# A nanobody against ribosomal protein uS15

The target is the bacterial small ribosomal subunit protein uS15.

Target sequence: MTISKERKEEVISEHGAAAGDTGSPEVQIAILTERINGLTEHMRTHRKDYASRRGLLGLVSRRRRLLDYVRGQDPQRYLDIIGKLGIRK

Starting nanobody, numbered sequentially rather than by an antibody scheme: QLQLVESGGGLVQPGGSLRLSCEASGSLASIDLTAWYRQAPGKQRELVAWITSSGFISYADSVKGRFTISRDNAKNTVYLQMNSLRPEDTAIYYCAAMELERGIIVSHWGKGTPVTVSS

Computed backbone of the complex, before any changes:
């Protein structure tokens, strides 16, 4: 189905893992950080919610990969992002 | 499909002001972040300002102190107030709305509104 596949490819060609035209690394890291913070707070009172814990670990891993990419490309940009968003390094 | 329509662009003299609007066709409730980008002819598209659903705001260094982003959830509209405009602010300005859905960042883009700053 070319239309169905093209629709999937539009979502995927925006590089759903945040690799393409899904916005700048700053905004992608900001989105992940908001979700990480919310899920971290959730886990404080739901320690046995293992599905949410797996989701949290996935988000942290994805944010780390984006941060590492930015640091390799532009160390000052990396420092600005982590400073603005309060991310510990 | 969420549709975004920018308005408020135009021709303005240096030192002038413009207010851009980005009206969404539906609720922004599921949107994690809204942003303004701009692209000048022959240049890469650049991030100008963004605001998260929690109200966190950031600006590019080139526009800090001159531009203000805001969001009106009741009107499903995002604004960019541009003051003290300079010729280098000339660009097509794009609104974007982004959400993390099932591990994938899904983005919605407007068609852009042109801004020209010229004496």
């Amino acid at each position: 189905m070319t239309i169905s596949k093209e629709r999937k490819e539009e979502v995927i060609s925006e590089h759903g893992a945040a690799a393409g035209d899904t916005g700048s690394p700053e905004v992608q890291i900001a989105i992940l950080t908001e979700r990480i913070n919310g899920l971290t707070e959730h886990m404080r009172t739901h320690r046995k919610d293992y599905a949410s814990r797996r989701g949290l670990l996935g988000l942290v891993s994805r944010r780390r990969r984006l941060l590492d990419y930015v640091r390799g490309q532009d160390p000052q940009r990396y420092l600005d992002i982590i400073g603005k968003l309060g991310i510990r390094k | 499909q969420l549709q975004l329509v920018e308005s408020g662009g135009g021709l303005v003299q240096p030192g002038g002001s413009l207010r851009l609007s980005c009206e969404a066709s539906g609720s922004l409730a599921s949107i994690d972040l809204t942003a303004w980008y701009r692209q000048a002819p022959g240049k890469q598209r650049e991030l100008v300002a963004w605001i998260t659903s929690s109200g966190f705001i950031s600006y590019a260094d080139s526009v800090k102190g001159r531009f203000t982003i805001s969001r009106d959830n009741a009107k499903n509209t995002v604004y960019l107030q541009m003051n003290s405009l300079r010729p280098e602010d000339t660009a097509i300005y794009y609104c974007a709305a982004m959400e993390l859905e099932r591990g994938i960042i899904v983005s919605h883009w407007g068609k852009g509104t042109p801004v020209t700053v010229s004496s």

All structures and binding effects described here are computed, not observed.

## Step 1: T52H

T52, in the binder's CDR2, lies against target E34 and hydrogen bonds to it. The edit replaces this small hydroxyl side chain with a histidine ring.

The T52H variant is predicted to bind the target far worse than the starting design. It cannot be placed reliably on the target, so its contacts are unknown. The ring is probably too bulky for the space in which threonine meets the E34 carboxylate. The starting design remains the running best.

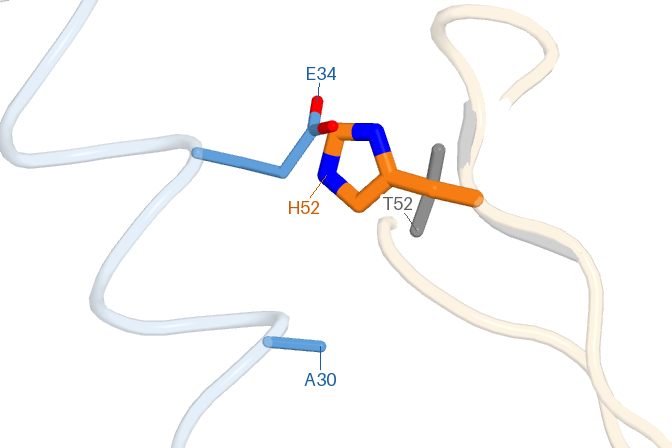
T52H laid onto the earlier pose near target A30 and E34, with the old side chain gray, the new one orange and target residues blue. These views use one predicted model apiece and draw its polar contacts as dashes; the text counts only contacts that most of the models share.

## Step 2: L100Y+I105S+S107N

These edits all lie in CDR3. Binder L100 rests on target R35 and forms a backbone hydrogen bond with it, I105 lies against target T22 and Q28, and S107 grazes target D21 and T22.

With L100Y+I105S+S107N, predicted binding weakens. The nanobody adopts a different pose, in which Y100 meets target L79, D80, G83 and K84. S105 hydrogen bonds to target Q76 and D80, and N107 also bonds to Q76. Losing the aliphatic side chains may release CDR3 from its original site, although no single edit can be blamed. The edits are dropped.

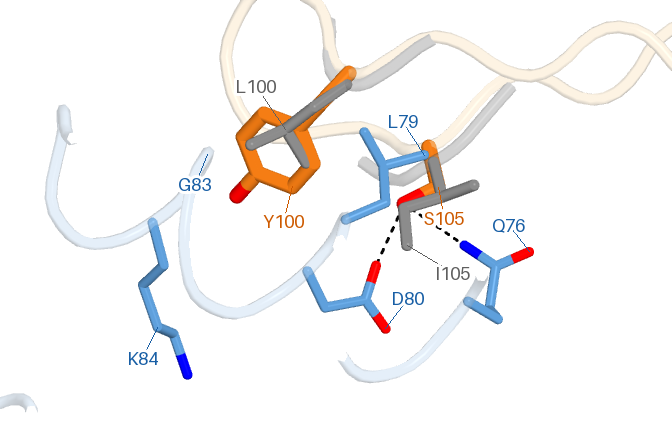
L100Y and I105S near target Q76, L79, D80, G83 and K84, with the old binder laid onto the new pose.

## Step 3: F56K

The ring of binder F56, in CDR2, sits against target K84 and L85. Lysine puts a flexible, positively charged chain in its place.

For the F56K variant, the computed result is a large loss of binding relative to the running best, and no dependable pose emerges. The likely cost is that lysine removes nonpolar cover from L85 while bringing a like charge toward K84. F56 stays.

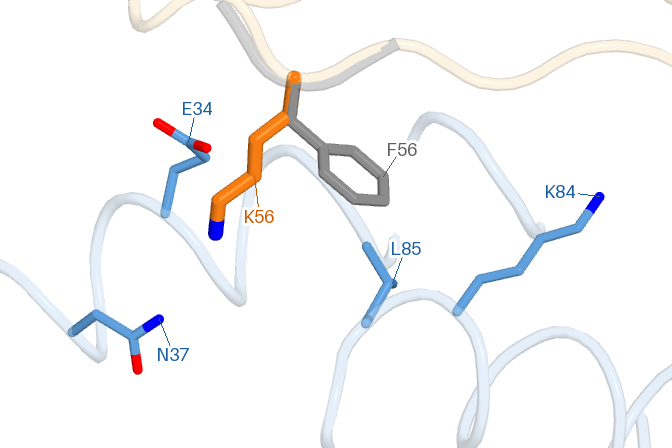
F56K laid onto the earlier pose, with target E34, N37, K84 and L85.

## Step 4: I31M

Binder I31, in CDR1, makes no consistent contact with the target. Methionine keeps the position nonpolar but removes its branch.

In this binder, I31M sharply reduces predicted binding and leaves the pose unresolved. Target contacts do not explain the result. Isoleucine may help shape the loop that presents binder D32 and L33 to the target. The edit is discarded.

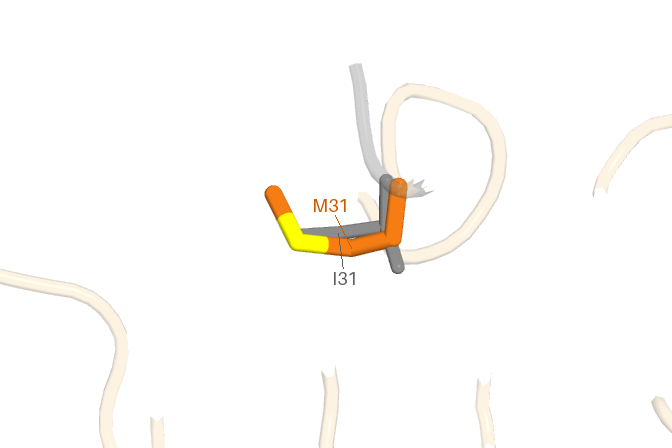
I31M laid onto the earlier pose, with no target residue close enough to be drawn.

## Step 5: Y59F+M98F

Binder Y59, in CDR2, has no lasting target contact. M98, in CDR3, covers a patch formed by target T22, G23, V27 and I31. Both become phenylalanine.

Binding-wise, the Y59F+M98F variant is predicted to be improved, and it becomes the running best. F98 covers the same patch as methionine, and F59 gains a backbone hydrogen bond with target K84. A broad, rigid ring may fill the largely nonpolar patch more fully, but the gain could come from either edit or both.

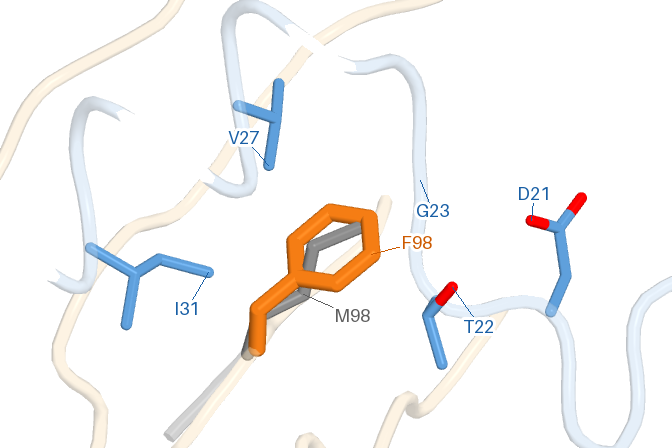
M98F with target D21, T22, G23, V27 and I31.

## Step 6: I57T

Binder I57, in CDR2, does not engage the target consistently. Threonine preserves its branching in a smaller, more polar side chain.

The computed verdict on I57T is improved binding. T57 itself only brushes target K84, but binder W50 now lies against target E26, and both W50 and S58 hydrogen bond to that glutamate. Meanwhile, binder Y37 loses its bond to the backbone of target S24, F59 its bond to target K84, and I105 its contact with target T22. The benefit seems indirect, perhaps a settling of CDR2 toward E26. I57T joins Y59F and M98F in the running best.

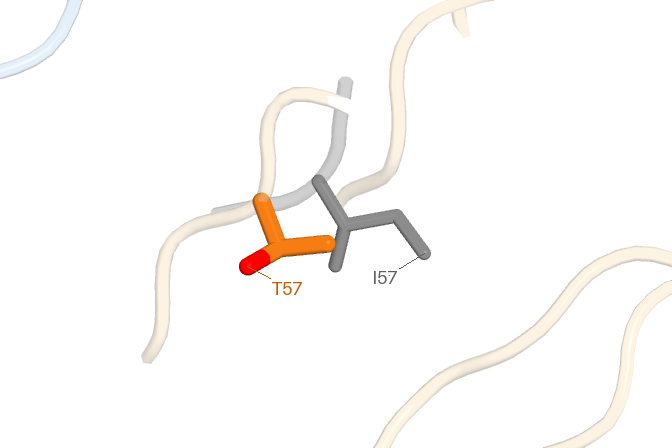
I57T, with no target residue near enough to be drawn.

## Step 7: S53G

Binder S53, in CDR2, hydrogen bonds to target E34. Glycine removes its side chain.

The S53G variant is expected to bind the target about as well as the running best. G53 reaches E34 through a backbone hydrogen bond, which may stand in for the hydroxyl. Binder T52 no longer packs against E34, while D32, L33 and I105 gain contact with target E34, A30 and T22, respectively. The serine side chain appears dispensable, but removing it brings no clear gain, and S53 is kept.

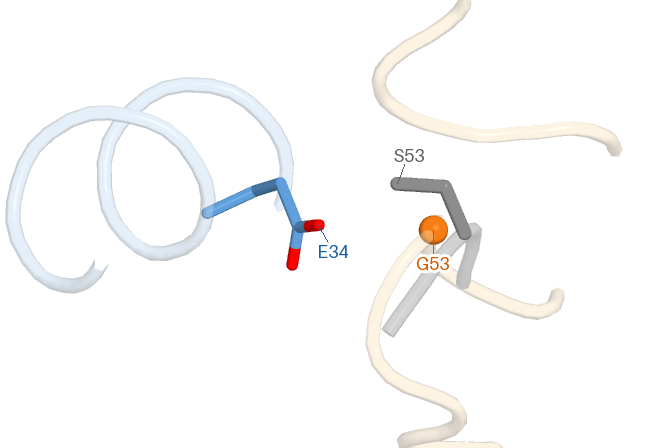
S53G beside target E34.

## Step 8: D32M+T52R

Binder D32, in CDR1, lies against target I31 and R35 and forms a salt bridge with R35. T52 touches and hydrogen bonds to target E34. The edits remove a negative charge and add a positive one.

With D32M+T52R, modelled binding weakens greatly. M32 contacts target I31, E34 and R35 but cannot form the salt bridge, while R52 makes a new one with E34. The pose shifts: binder Y37 bonds to target S24 and L47 meets target E26, but W50 and S58 lose their hydrogen bonds to E26, and F56 leaves target L85. The new charge pair apparently cannot repay these losses, though the share of each edit is unknown. Neither is kept.

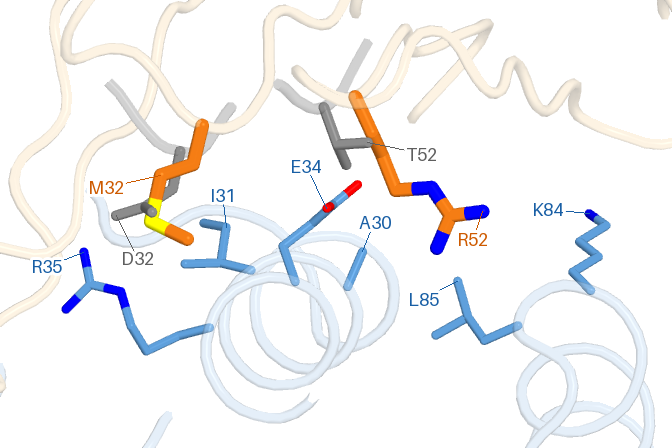
D32M+T52R with target A30, I31, E34, R35, K84 and L85.

## Step 9: S54Y

Binder S54, in CDR2, hydrogen bonds to target E34 through both backbone and side chain. Tyrosine carries its hydroxyl at the far end of a ring.

For the S54Y variant, predicted binding falls far below that of the running best. Y54 leans on E34 without hydrogen bonding to it. Binder W50 and S58 lose their bonds to target E26, and S58 parts from target K84, although Y37 regains target S24 and I105 regains target T22. A short side chain is probably needed for this turn to close around the carboxylate. S54 stays.

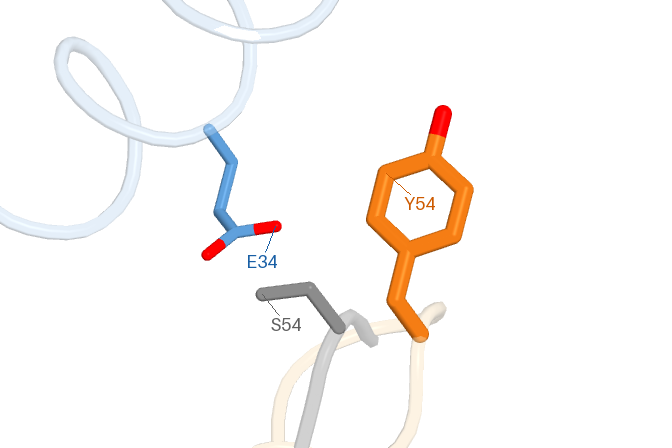
S54Y beside target E34.

## Step 10: S53R+L100T+S107N

Binder S53 hydrogen bonds to target E34, and L100 holds target R35 through packing and a backbone hydrogen bond. S107 has no regular target contact in the running best.

In this binder, S53R+L100T+S107N greatly reduces computed binding. R53 hardly reaches E34 despite its opposite charge. T100 still touches R35 but loses the backbone bond, and N107 gains a bond to the backbone of target G20. Since position 53 tolerates losing its hydroxyl, the bulk of arginine or the looser hold on R35 is a plausible cause, but the effects cannot be separated. The running best is unchanged.

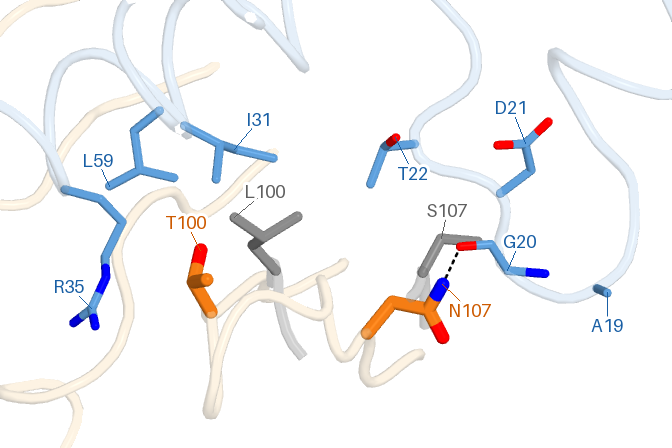
L100T and S107N with target A19, G20, D21, T22, I31, R35 and L59.

## Step 11: D32W

Binder D32 touches target I31 and pairs its charge with target R35. Tryptophan offers a large, neutral surface instead.

In terms of predicted binding, the D32W variant is severely impaired. W32 spreads over target I31, E34 and R35, but the salt bridge is gone. Binder T52 also loses its hold on E34, and S58 its contact with target K84. New contacts from binder Y37, W50 and F56 to target S24, V27 and K84, respectively, do not compensate. Together with step 8, this suggests that a compact, negative side chain matters more here than added surface. D32 stays.

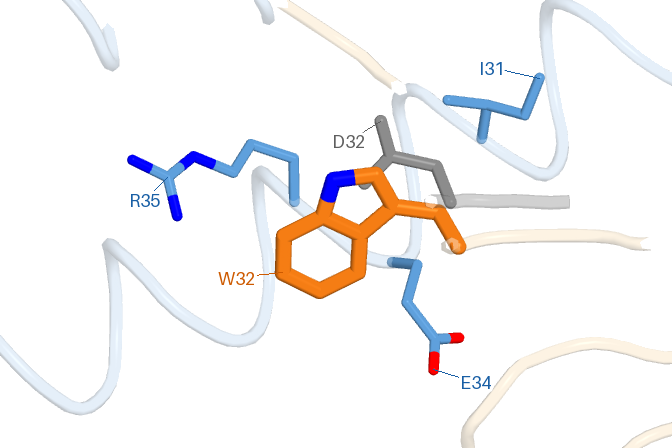
D32W with target I31, E34 and R35.

## Step 12: L100Q+I105N

In CDR3, binder L100 lies along target R35 and forms a backbone hydrogen bond with it, while I105 rests on target Q28 and I31. Both side chains become polar amides.

The predicted verdict on L100Q+I105N is greatly reduced binding. Q100 keeps the backbone bond but not the packing, and N105 finds no steady partner. The pose shifts, and binder W50 and S58 lose their hold on target E26. As in step 2, the loop seems to rely on nonpolar side chains to sit against the target, though neither position is tested alone. Both edits are dropped.

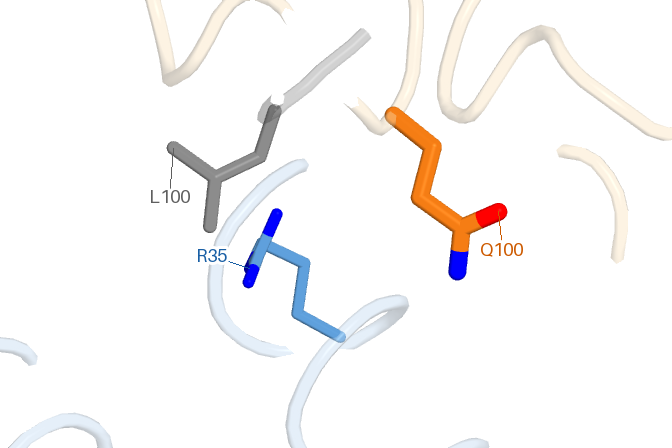
L100Q beside target R35, with the old binder laid onto the new pose.

## Step 13: L33Y

Binder L33, in CDR1, nestles against target V27 and I31, which lie about a helical turn apart. Tyrosine is longer and has a polar tip.

The L33Y variant is predicted to bind the target far worse than the running best. No convincing arrangement of the complex is found. Leucine probably fits this nonpolar helix face closely, leaving little room for a ring and no partner for a buried hydroxyl. L33 is retained.

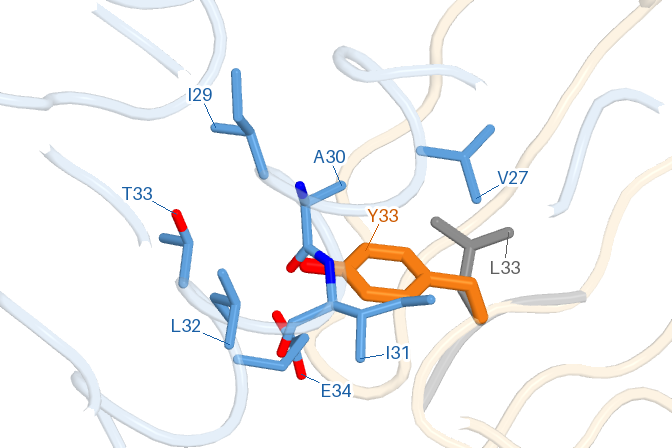
L33Y laid onto the earlier pose, with target residues including V27, A30, I31 and E34.

## Step 14: S53T+L100F

Binder S53 bonds to target E34, and L100 engages target R35 through side chain and backbone. Each edit keeps the residue's general character while adding bulk.

With S53T+L100F, predicted binding weakens drastically, and the pose is too uncertain for contacts to be assigned. The added methyl may crowd the CDR2 turn, or the ring may fit poorly beside R35. Neither edit is carried forward.

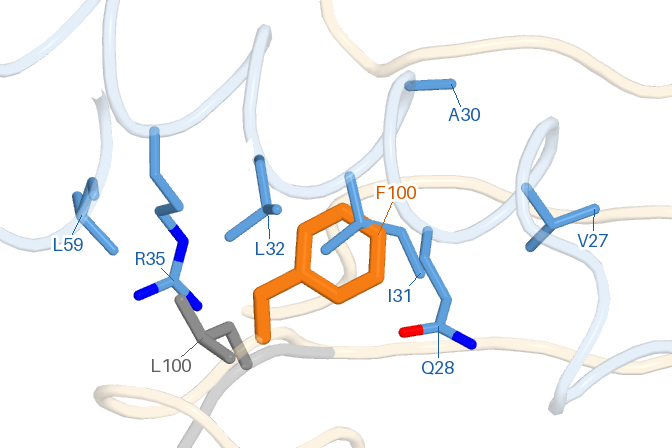
L100F laid onto the earlier pose, with target residues including I31, L32, R35 and L59.

## Step 15: F59Y+F98A

Binder F59 has no stable target contact in the running best, whereas F98 covers target T22, V27 and I31. The edits restore the original tyrosine at 59 and trim the side chain at 98 to a methyl group.

For the F59Y+F98A variant, the modelled result is a large loss of binding, with no reliable pose. Because the starting design has a defined pose with Y59, suspicion falls on alanine, which would leave a gap over the target patch. That edit is not isolated, however. The running best stands.

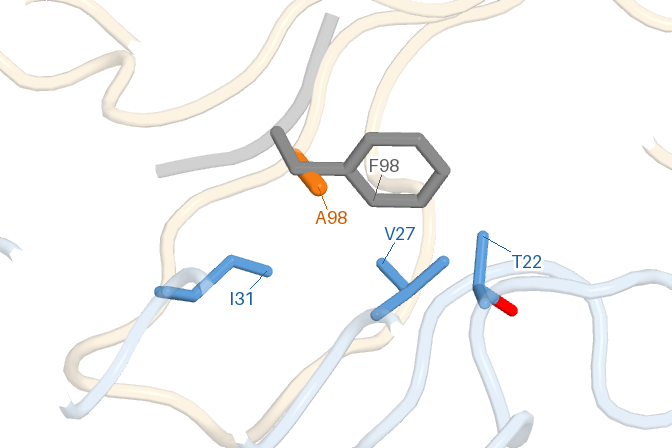
F98A laid onto the earlier pose, with target T22, V27 and I31.

## Step 16: T57L+F98R+E99R

Binder T57, in CDR2, grazes target K84. In CDR3, F98 covers target T22, V27 and I31, and E99 makes only glancing contact with target R35. The edits put leucine at 57 and arginine at both CDR3 positions.

In this binder, T57L+F98R+E99R boosts predicted binding, and the variant becomes the running best. R98 forms a salt bridge with target D21 and hydrogen bonds to its backbone while still touching target I31. L57 and R99 remain marginal contacts of K84 and R35. Arginine plausibly suits position 98 because its hydrocarbon stem lies on the nonpolar patch while its charged tip reaches the aspartate. This is the clearest change in contacts, but the other edits may contribute.

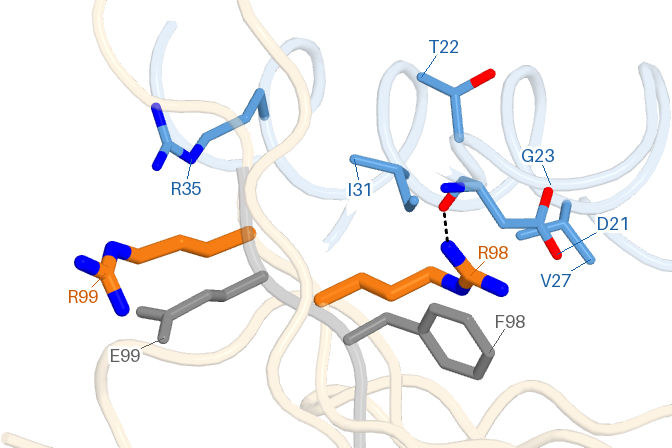
F98R and E99R with target D21, T22, G23, V27, I31 and R35.

## The resulting design

The overall best is the step 16 variant, which differs from the start by I57L+Y59F+M98R+E99R. It is predicted to bind far better than the starting nanobody, and its interface is modelled with confidence.

Final sequence: QLQLVESGGGLVQPGGSLRLSCEASGSLASIDLTAWYRQAPGKQRELVAWITSSGFLSFADSVKGRFTISRDNAKNTVYLQMNSLRPEDTAIYYCAARRLERGIIVSHWGKGTPVTVSS

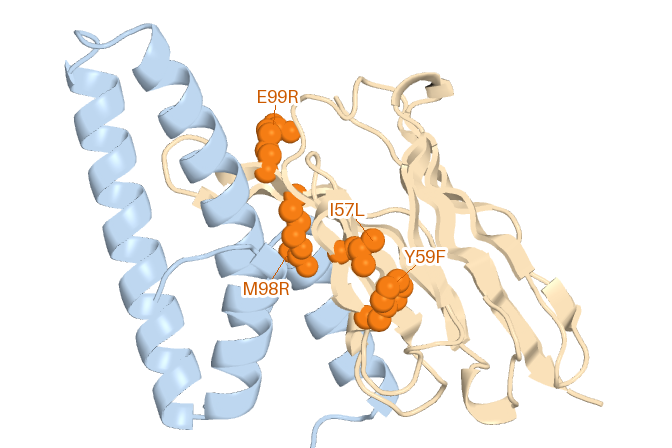
The whole final complex, with the target pale blue, the binder pale orange and side chains that differ from the start as orange spheres.

## What uS15 wants from a binder

The predictions favor a binder that covers the nonpolar helix face at target V27, A30 and I31 and satisfies the charges around it. In CDR1, that means leucine at 33 for the nonpolar face and aspartate at 32 for target R35. In CDR2, it means small hydrogen bond donors at 52 to 54 around target E34, with glycine tolerated at 53. Aromatic W50 and F56 cover target L85, and the hydroxyl of S58 bonds to target E26 and K84.

In CDR3, the predictions favor a long side chain at 98 that reaches target I31, and the best design uses an arginine that also pairs with target D21. Aliphatic L100 and I105 appear worth keeping, although the evidence comes only from combined edits. Binder positions 57, 59 and 99 have room for change.

The predictions discourage bulky replacements at binder 32, 33, 52 and 54, lysine at 56, and probably alanine at 98 or polar residues at 100 and 105. A new salt bridge or wider contact is no assurance of a predicted gain when existing bonds are lost, and even a residue with no steady target contact, such as binder I31, can be costly to change.